# Side chains at the interface between a minibinder and ElaA

A tyrosine on one helix of the bacterial protein ElaA stood out at this site: side chains from two helices of a 77-residue minibinder gathered around it.

The target, ElaA: MEWKIKKFDELSNRELYDIIQQRVDVFVVEQNCPYAEVDGKDIDAYHLFATEDGKIAAYTRILHPGVSFDEVSIGRVLVNMGYRGEGLGQELMKKTMEFVTKDLKEKSIRISAQEYLLEFYLSLGFEEASDVYLEDGIPHIDMLFTKGQ

The starting binder: MSSVERFLEWLSYFPPGPAGDEVRRLAEVVIAEYRASGERLTPAELLARLHRRLKAEAEPEAVLLFSNVFFDATTVR

Here is the predicted structure of the unmutated complex.
Amino acid sequence: MEWKIKKFDELSNRELYDIIQQRVDVFVVEQNCPYAEVDGKDIDAYHLFATEDGKIAAYTRILHPGVSFDEVSIGRVLVNMGYRGEGLGQELMKKTMEFVTKDLKEKSIRISAQEYLLEFYLSLGFEEASDVYLEDGIPHIDMLFTKGQ
Amino acid sequence: MSSVERFLEWLSYFPPGPAGDEVRRLAEVVIAEYRASGERLTPAELLARLHRRLKAEAEPEAVLLFSNVFFDATTVR
């Protein structure tokens, strides 16, 4: 399994297509939630992903401070259906947090998480950063990680 | 695939043991209530209901297991 971190302009056409396909398959098709998944934020973002046998195994999008939140934000976190149940999602998040804090040298990461993932993000060192709110009828909560605590 | 079928597929990722058994038991309760309700919910909405039930009734270990397993099975947008 190979891990990659690329800016938008560094992605090959094939990589971009495969990333968007996985995002649509997971967030729109699997979750049965029609929405505008390609939202214009991909062009000014880092793309962190794993490949195996020419397939995307895991992926996340990392947004610069000021794009969605004042802090760096992580979103579009997914594990390919064929690779689930093996802890790849935890590995993805740990690698992403390491990149943000060590390579980008950012102190804070903010996410908009579905509330049912609260305990998972607490276990990674995130803290609650908002009240619960509904997005598309689903409870969400903002979570904040701050390096140096 | 129906919301219940998707939800059941996600439950297949839970390991055997007391925490996993508790999650599956409460998931069956949530599914039964949903089927009786006549509502139409997405898989994510069913997960939110299971989470609420777990926080109210289950041991902390089961809640953490639920969150960890569903993180691998579902994702953050």

All structures and binding effects here were predicted, not measured, and may be mistaken.

That tyrosine, target Y116, met binder helices 3 and 4, as did the nearby target E119. Binder helix 1 reached target E30 and R84, while the binder's C-terminal loop ran along the backbone of target R76 and V77. Every replacement below was made in the binder, and each variant was built on, and compared with, the best design so far.

## 1. R6E and F71Y

With R6E and F71Y, predicted affinity decreased sharply. R6, in helix 1, had rested against target E30, and F71, in helix 4, had filled a pocket of target V77, G89, M93, L117, F120 and Y121. The variant could not be placed reliably. Charge repulsion or a buried hydroxyl may have been responsible.

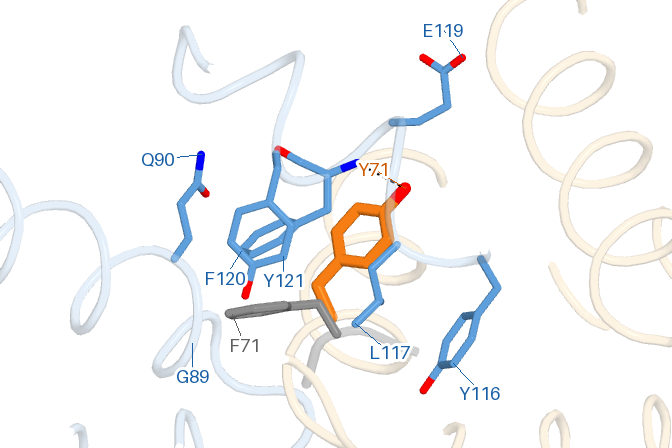
F71Y near target G89, L117, F120 and Y121, with the old side chain gray, the new one orange and target residues blue. These views use one predicted model apiece and draw its polar contacts as dashes; some don't hold up in repeat predictions, and the text doesn't count them.

## 2. S67T and R77K

The variant carrying S67T and R77K scored far below the start. S67, in helix 4, had hydrogen-bonded to the backbone of target Y116, L117 and F120. The binder's terminal R77 had lain against target F27, C33 and Y35 and formed a salt bridge with D136. No dependable pose emerged, but threonine's extra methyl or the loss of arginine's flat guanidinium could have spoiled a close fit.

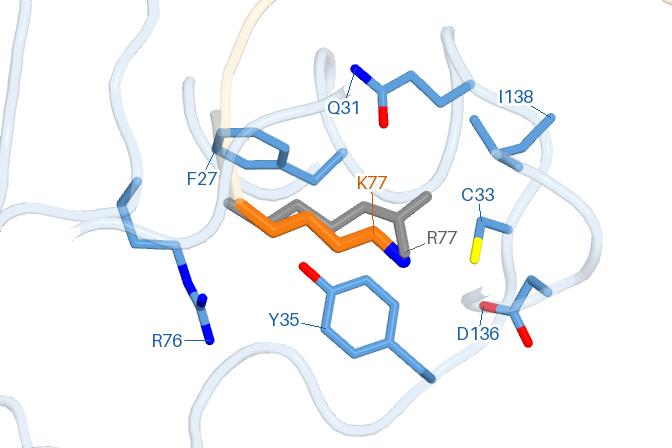
R77K among target F27, Y35, R76 and D136.

## 3. T75I

T75I left predicted affinity about the same and was not kept. In the terminal loop, threonine had touched target F27, V77 and L78 and hydrogen-bonded to the V77 backbone. Isoleucine gave up that bond and reached target V26 as well, so added nonpolar contact may have offset the loss.

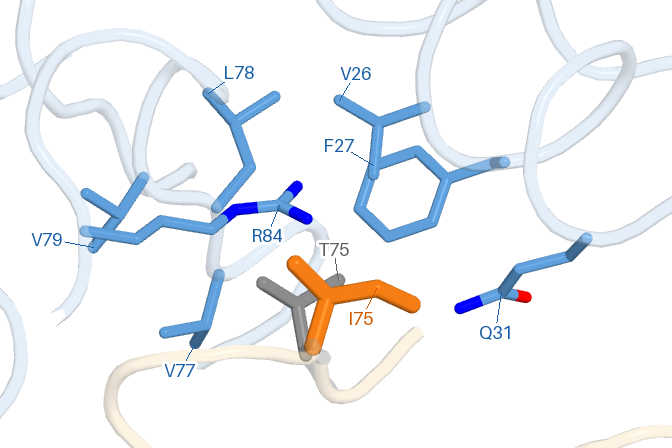
T75I beside target V26, F27, V77 and L78.

## 4. E45D and D72Y

Together, E45D and D72Y greatly decreased predicted affinity. E45, in helix 3, had touched target I138. D72, in helix 4, had hydrogen-bonded to the backbone of target G87 and G89, a role that suits a small carboxylate. A bulky tyrosine plausibly fitted poorly, though the pose was uncertain and neither replacement was tested alone.

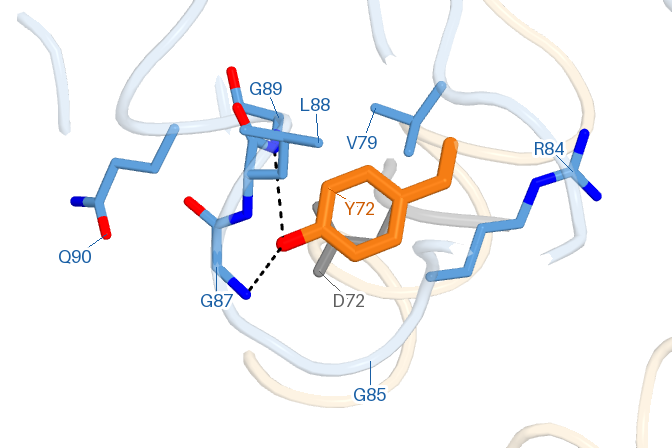
D72Y near target R84, G87 and G89.

## 5. H51K

H51K scored far below the start. This helix 3 histidine had lain against target E115 and Y116 and hydrogen-bonded to E119. Lysine might seem a natural partner for two glutamates, yet it gave no trustworthy complex. The compact ring may have mattered more than a positive charge.

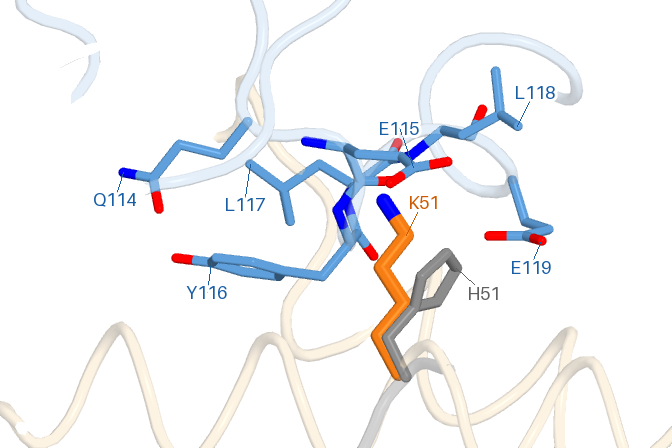
H51K laid onto the earlier design's pose, near target E115, Y116 and E119.

## 6. K55N

Predicted affinity decreased with K55N. The lysine, in helix 3, had formed a salt bridge with target E119. The new arrangement was uncertain, but a short, neutral asparagine cannot supply that charge pairing, which probably explained the decline.

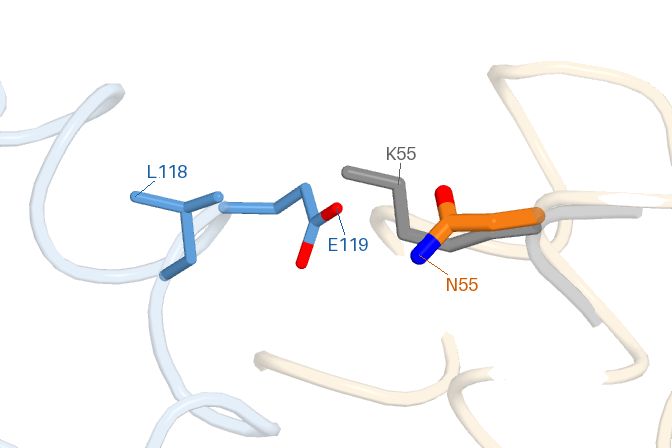
K55N beside target L118 and E119.

## 7. S67W, F70Y and V76Y

Combining S67W, F70Y and V76Y produced a large decrease in predicted affinity. In helix 4, S67 had sat close to the target backbone and F70 against target Y116, while loop residue V76 had touched target V77 and Y121. All three side chains grew, so crowding was plausible, but there was no reliable pose in which to locate it.

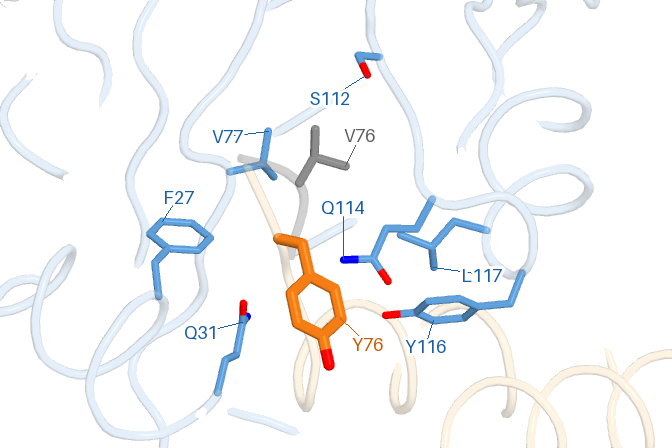
V76Y near target V77, S112, Q114 and L117.

## 8. S67Y

S67Y alone scored far below the start, which remained the best design so far. The model could not settle on a complex. Tyrosine keeps a hydroxyl, but probably carried it too far out to reproduce serine's bonds to the target backbone. Along with the threonine and tryptophan variants, this suggested little spare room at binder position 67.

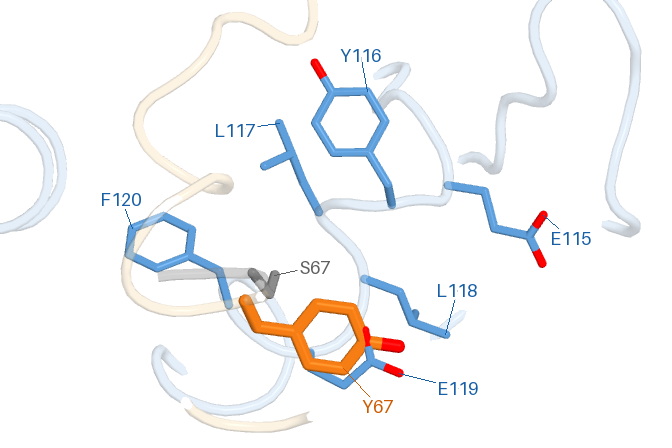
S67Y laid onto the earlier design's pose, beside target Y116, L117 and F120.

## 9. E45Q, N68T and V76D

With E45Q, N68T and V76D, predicted affinity increased, and all three were carried forward. In the binder's loop, D76 hydrogen-bonded to target Y121 and the Q114 backbone, which valine's side chain could not do. T68, in helix 4, settled against target F120, which asparagine had only grazed, while Q45 loosened the contact with target I138. The aspartate's new bonds offered an appealing explanation, but its contribution was not isolated.

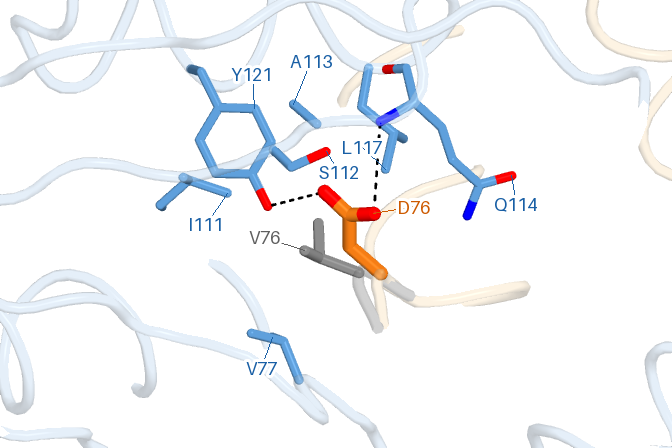
V76D among target A113, Q114, L117 and Y121.

## 10. F71P

F71P scored far below the best design so far. No credible pose was obtained. Proline lacks the reach to fill the pocket around target M93, F120 and Y121, and it has no backbone NH for helical hydrogen bonding. Both the packing and binder helix 4 may therefore have suffered.

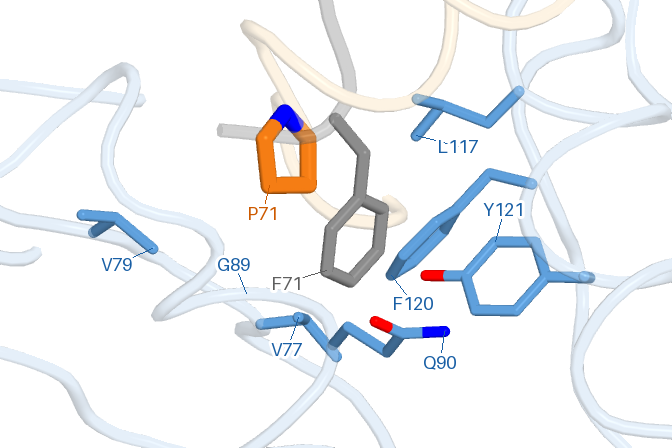
F71P near target V77, L117, F120 and Y121.

## 11. F71I and D76M

The pair F71I and D76M scored about level with the best design so far and was not retained. I71 still touched target G89, L117 and F120 but no longer reached V77, M93 or Y121. M76 exchanged aspartate's side-chain hydrogen bonds for packing against target I74, V77, I111 and Y121, among others. Methionine may have made up for the smaller residue at binder position 71.

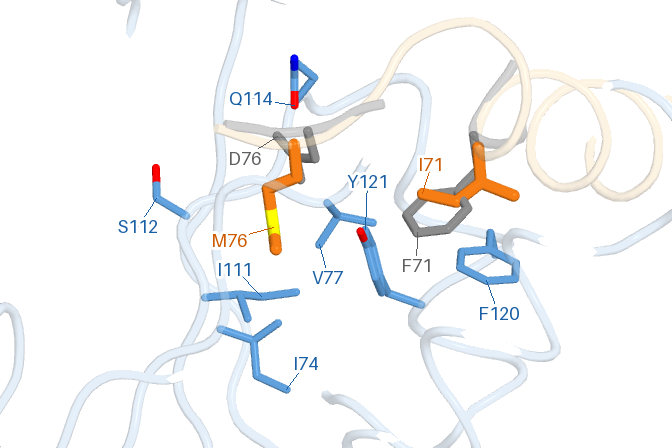
D76M and F71I with target I74, V77, I111, F120 and Y121.

## 12. H51Y and L64F

Predicted affinity was essentially unchanged by H51Y and L64F, and neither was kept. Like histidine, Y51 lay against target E115 and Y116 and hydrogen-bonded to E119. In helix 4, F64 touched target S123, whereas leucine had touched E119. Another ring with a hydrogen-bond donor thus appeared acceptable at binder position 51, at least in this pairing.

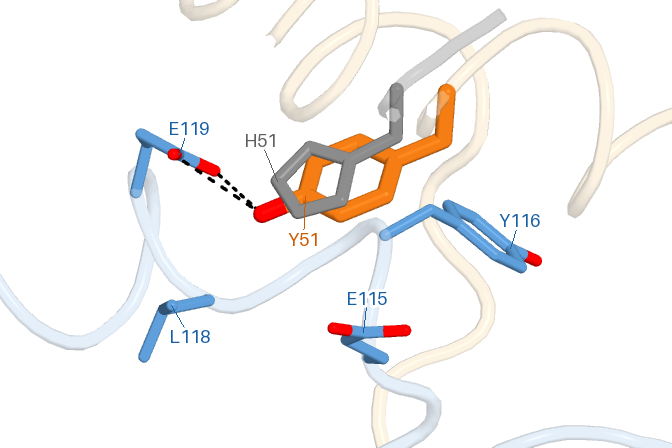
H51Y beside target E115, Y116 and E119.

## 13. K55N and V63K

K55N with V63K scored below the best design so far. N55 lost the salt bridge to target E119, and K63, in helix 4, only brushed that glutamate, against which valine had packed. A lysine nearby apparently did not substitute for one positioned to form the bridge.

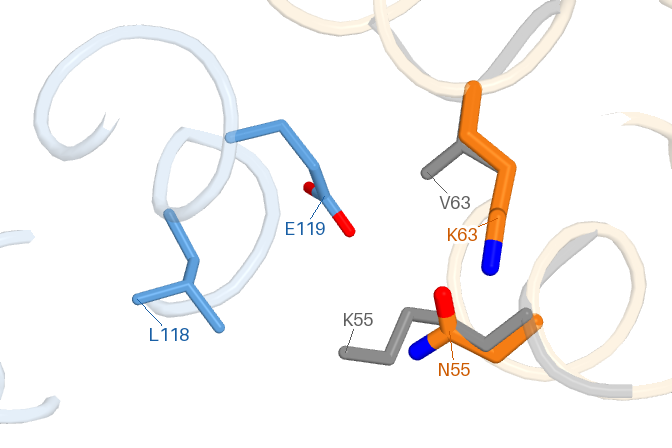
K55N and V63K near target L118 and E119.

## 14. H51R

H51R decreased predicted affinity. Arginine preserved the packing against target E115 and Y116, reached L118, and formed salt bridges with E115 and E119, so the contacts did not explain the result. As with lysine, ordering and desolvating a long, charged side chain may have cost more than it returned.

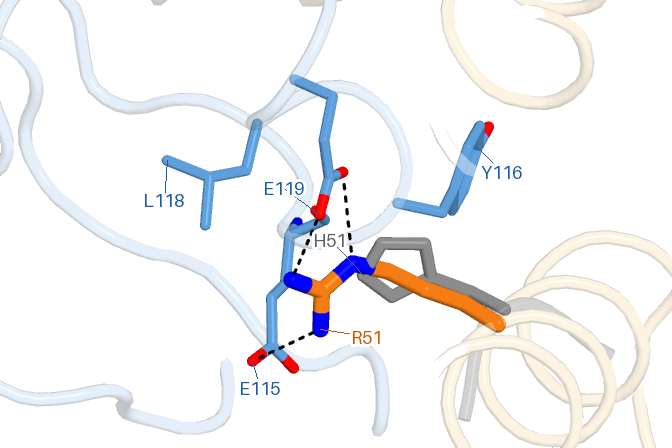
H51R among target E115, Y116, L118 and E119.

## 15. A44V and T75G

A44V and T75G brought a large increase in predicted affinity, and both were carried forward. In helix 3, V44 kept alanine's contact with target I138 and added Q31 and Y116. G75 only skimmed target F27, V77 and L78, where threonine had packed, but neighbouring binder D76 gained a hydrogen bond to target Q114. Valine may have filled a gap, or glycine may have let the loop relax; their effects were not separated.

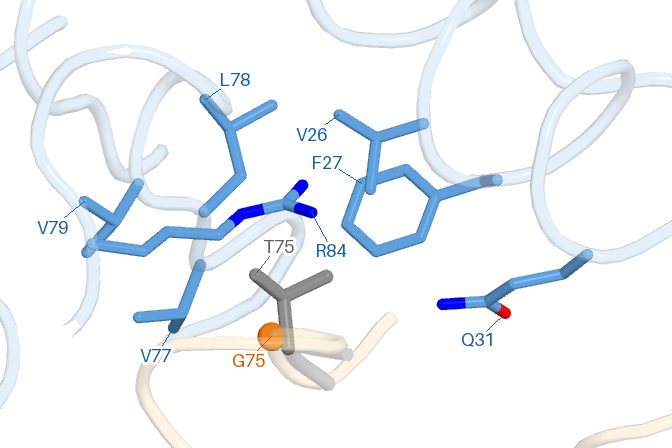
T75G near target V26, F27, V77 and L78.

## 16. R6Y, W10R and V63H

The variant with R6Y, W10R and V63H scored below the best design so far. In helix 1, Y6 touched target E30 and hydrogen-bonded to Q31. R10 traded tryptophan's packing and hydrogen bond for a salt bridge with target E30, but came close to the positive target R84. H63 still touched target E119, while binder K55 switched its bridge from E119 to E115. Repulsion or lost contacts could have outweighed the gains.

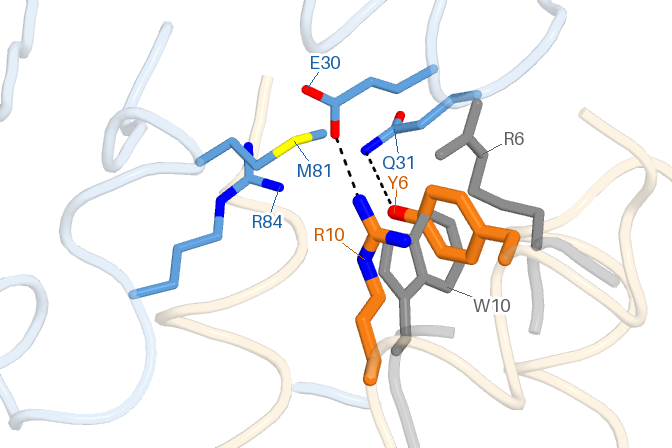
W10R and R6Y with target E30, Q31 and R84.

## 17. F70M

Predicted affinity increased with F70M, which was kept. Both side chains rested against target Y116 from helix 4, so that contact alone did not explain the gain. Flexible methionine may have fitted the tyrosine more closely. Elsewhere, binder H51 gained packing against target E119, and binder D72 gained a hydrogen bond to target L88 while losing those to R84 and G87.

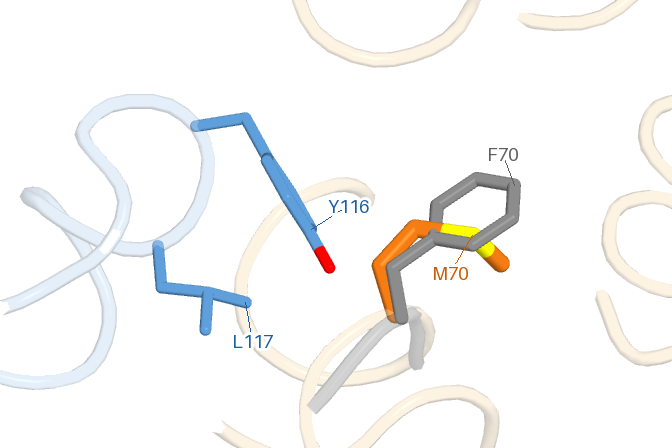
F70M beside target Y116 and L117.

## The resulting design and the target's preferences

Variant 17 was the best overall. It carried A44V, E45Q, N68T, F70M, T75G and V76D, scored far above the start, and had a confidently predicted interface.

Its sequence: MSSVERFLEWLSYFPPGPAGDEVRRLAEVVIAEYRASGERLTPVQLLARLHRRLKAEAEPEAVLLFSTVMFDATGDR

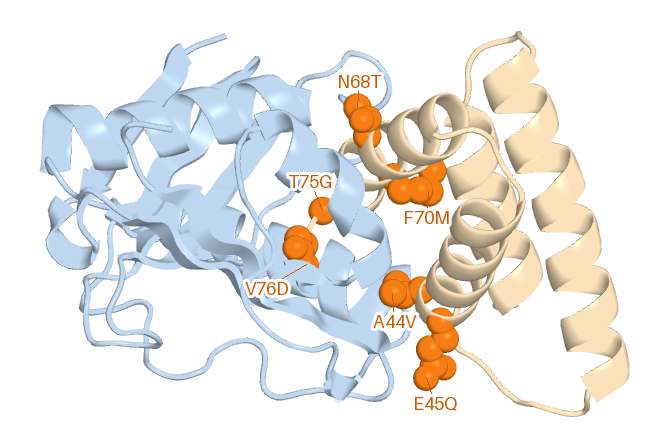
The whole final complex, with the target pale blue, the binder pale orange and side chains that differ from the start as orange spheres.

Around target Y116, the predictions favored nonpolar packing, with methionine at binder position 70 and valine at 44, the latter tested only alongside glycine at 75. Near target E119, they favored a hydrogen-bonding ring at binder position 51 and a lysine at 55. Helix 4 did best with a small serine at 67 against the target backbone, a hydrophobic side chain at 71 in the pocket beside target F120 and, less certainly, aspartate at 72.

In the binder's terminal loop, the favored combination was glycine at 75, aspartate at 76 and arginine at 77, although each was judged only in variants with several replacements. Methionine at 76 scored comparably when paired with isoleucine at 71.

The clearest things to avoid, according to the predictions, were lysine or arginine at binder position 51, loss of the charge at 55, bulk at 67 and proline at 71. Combined replacements also cautioned against placing like charges beside target E30 or R84.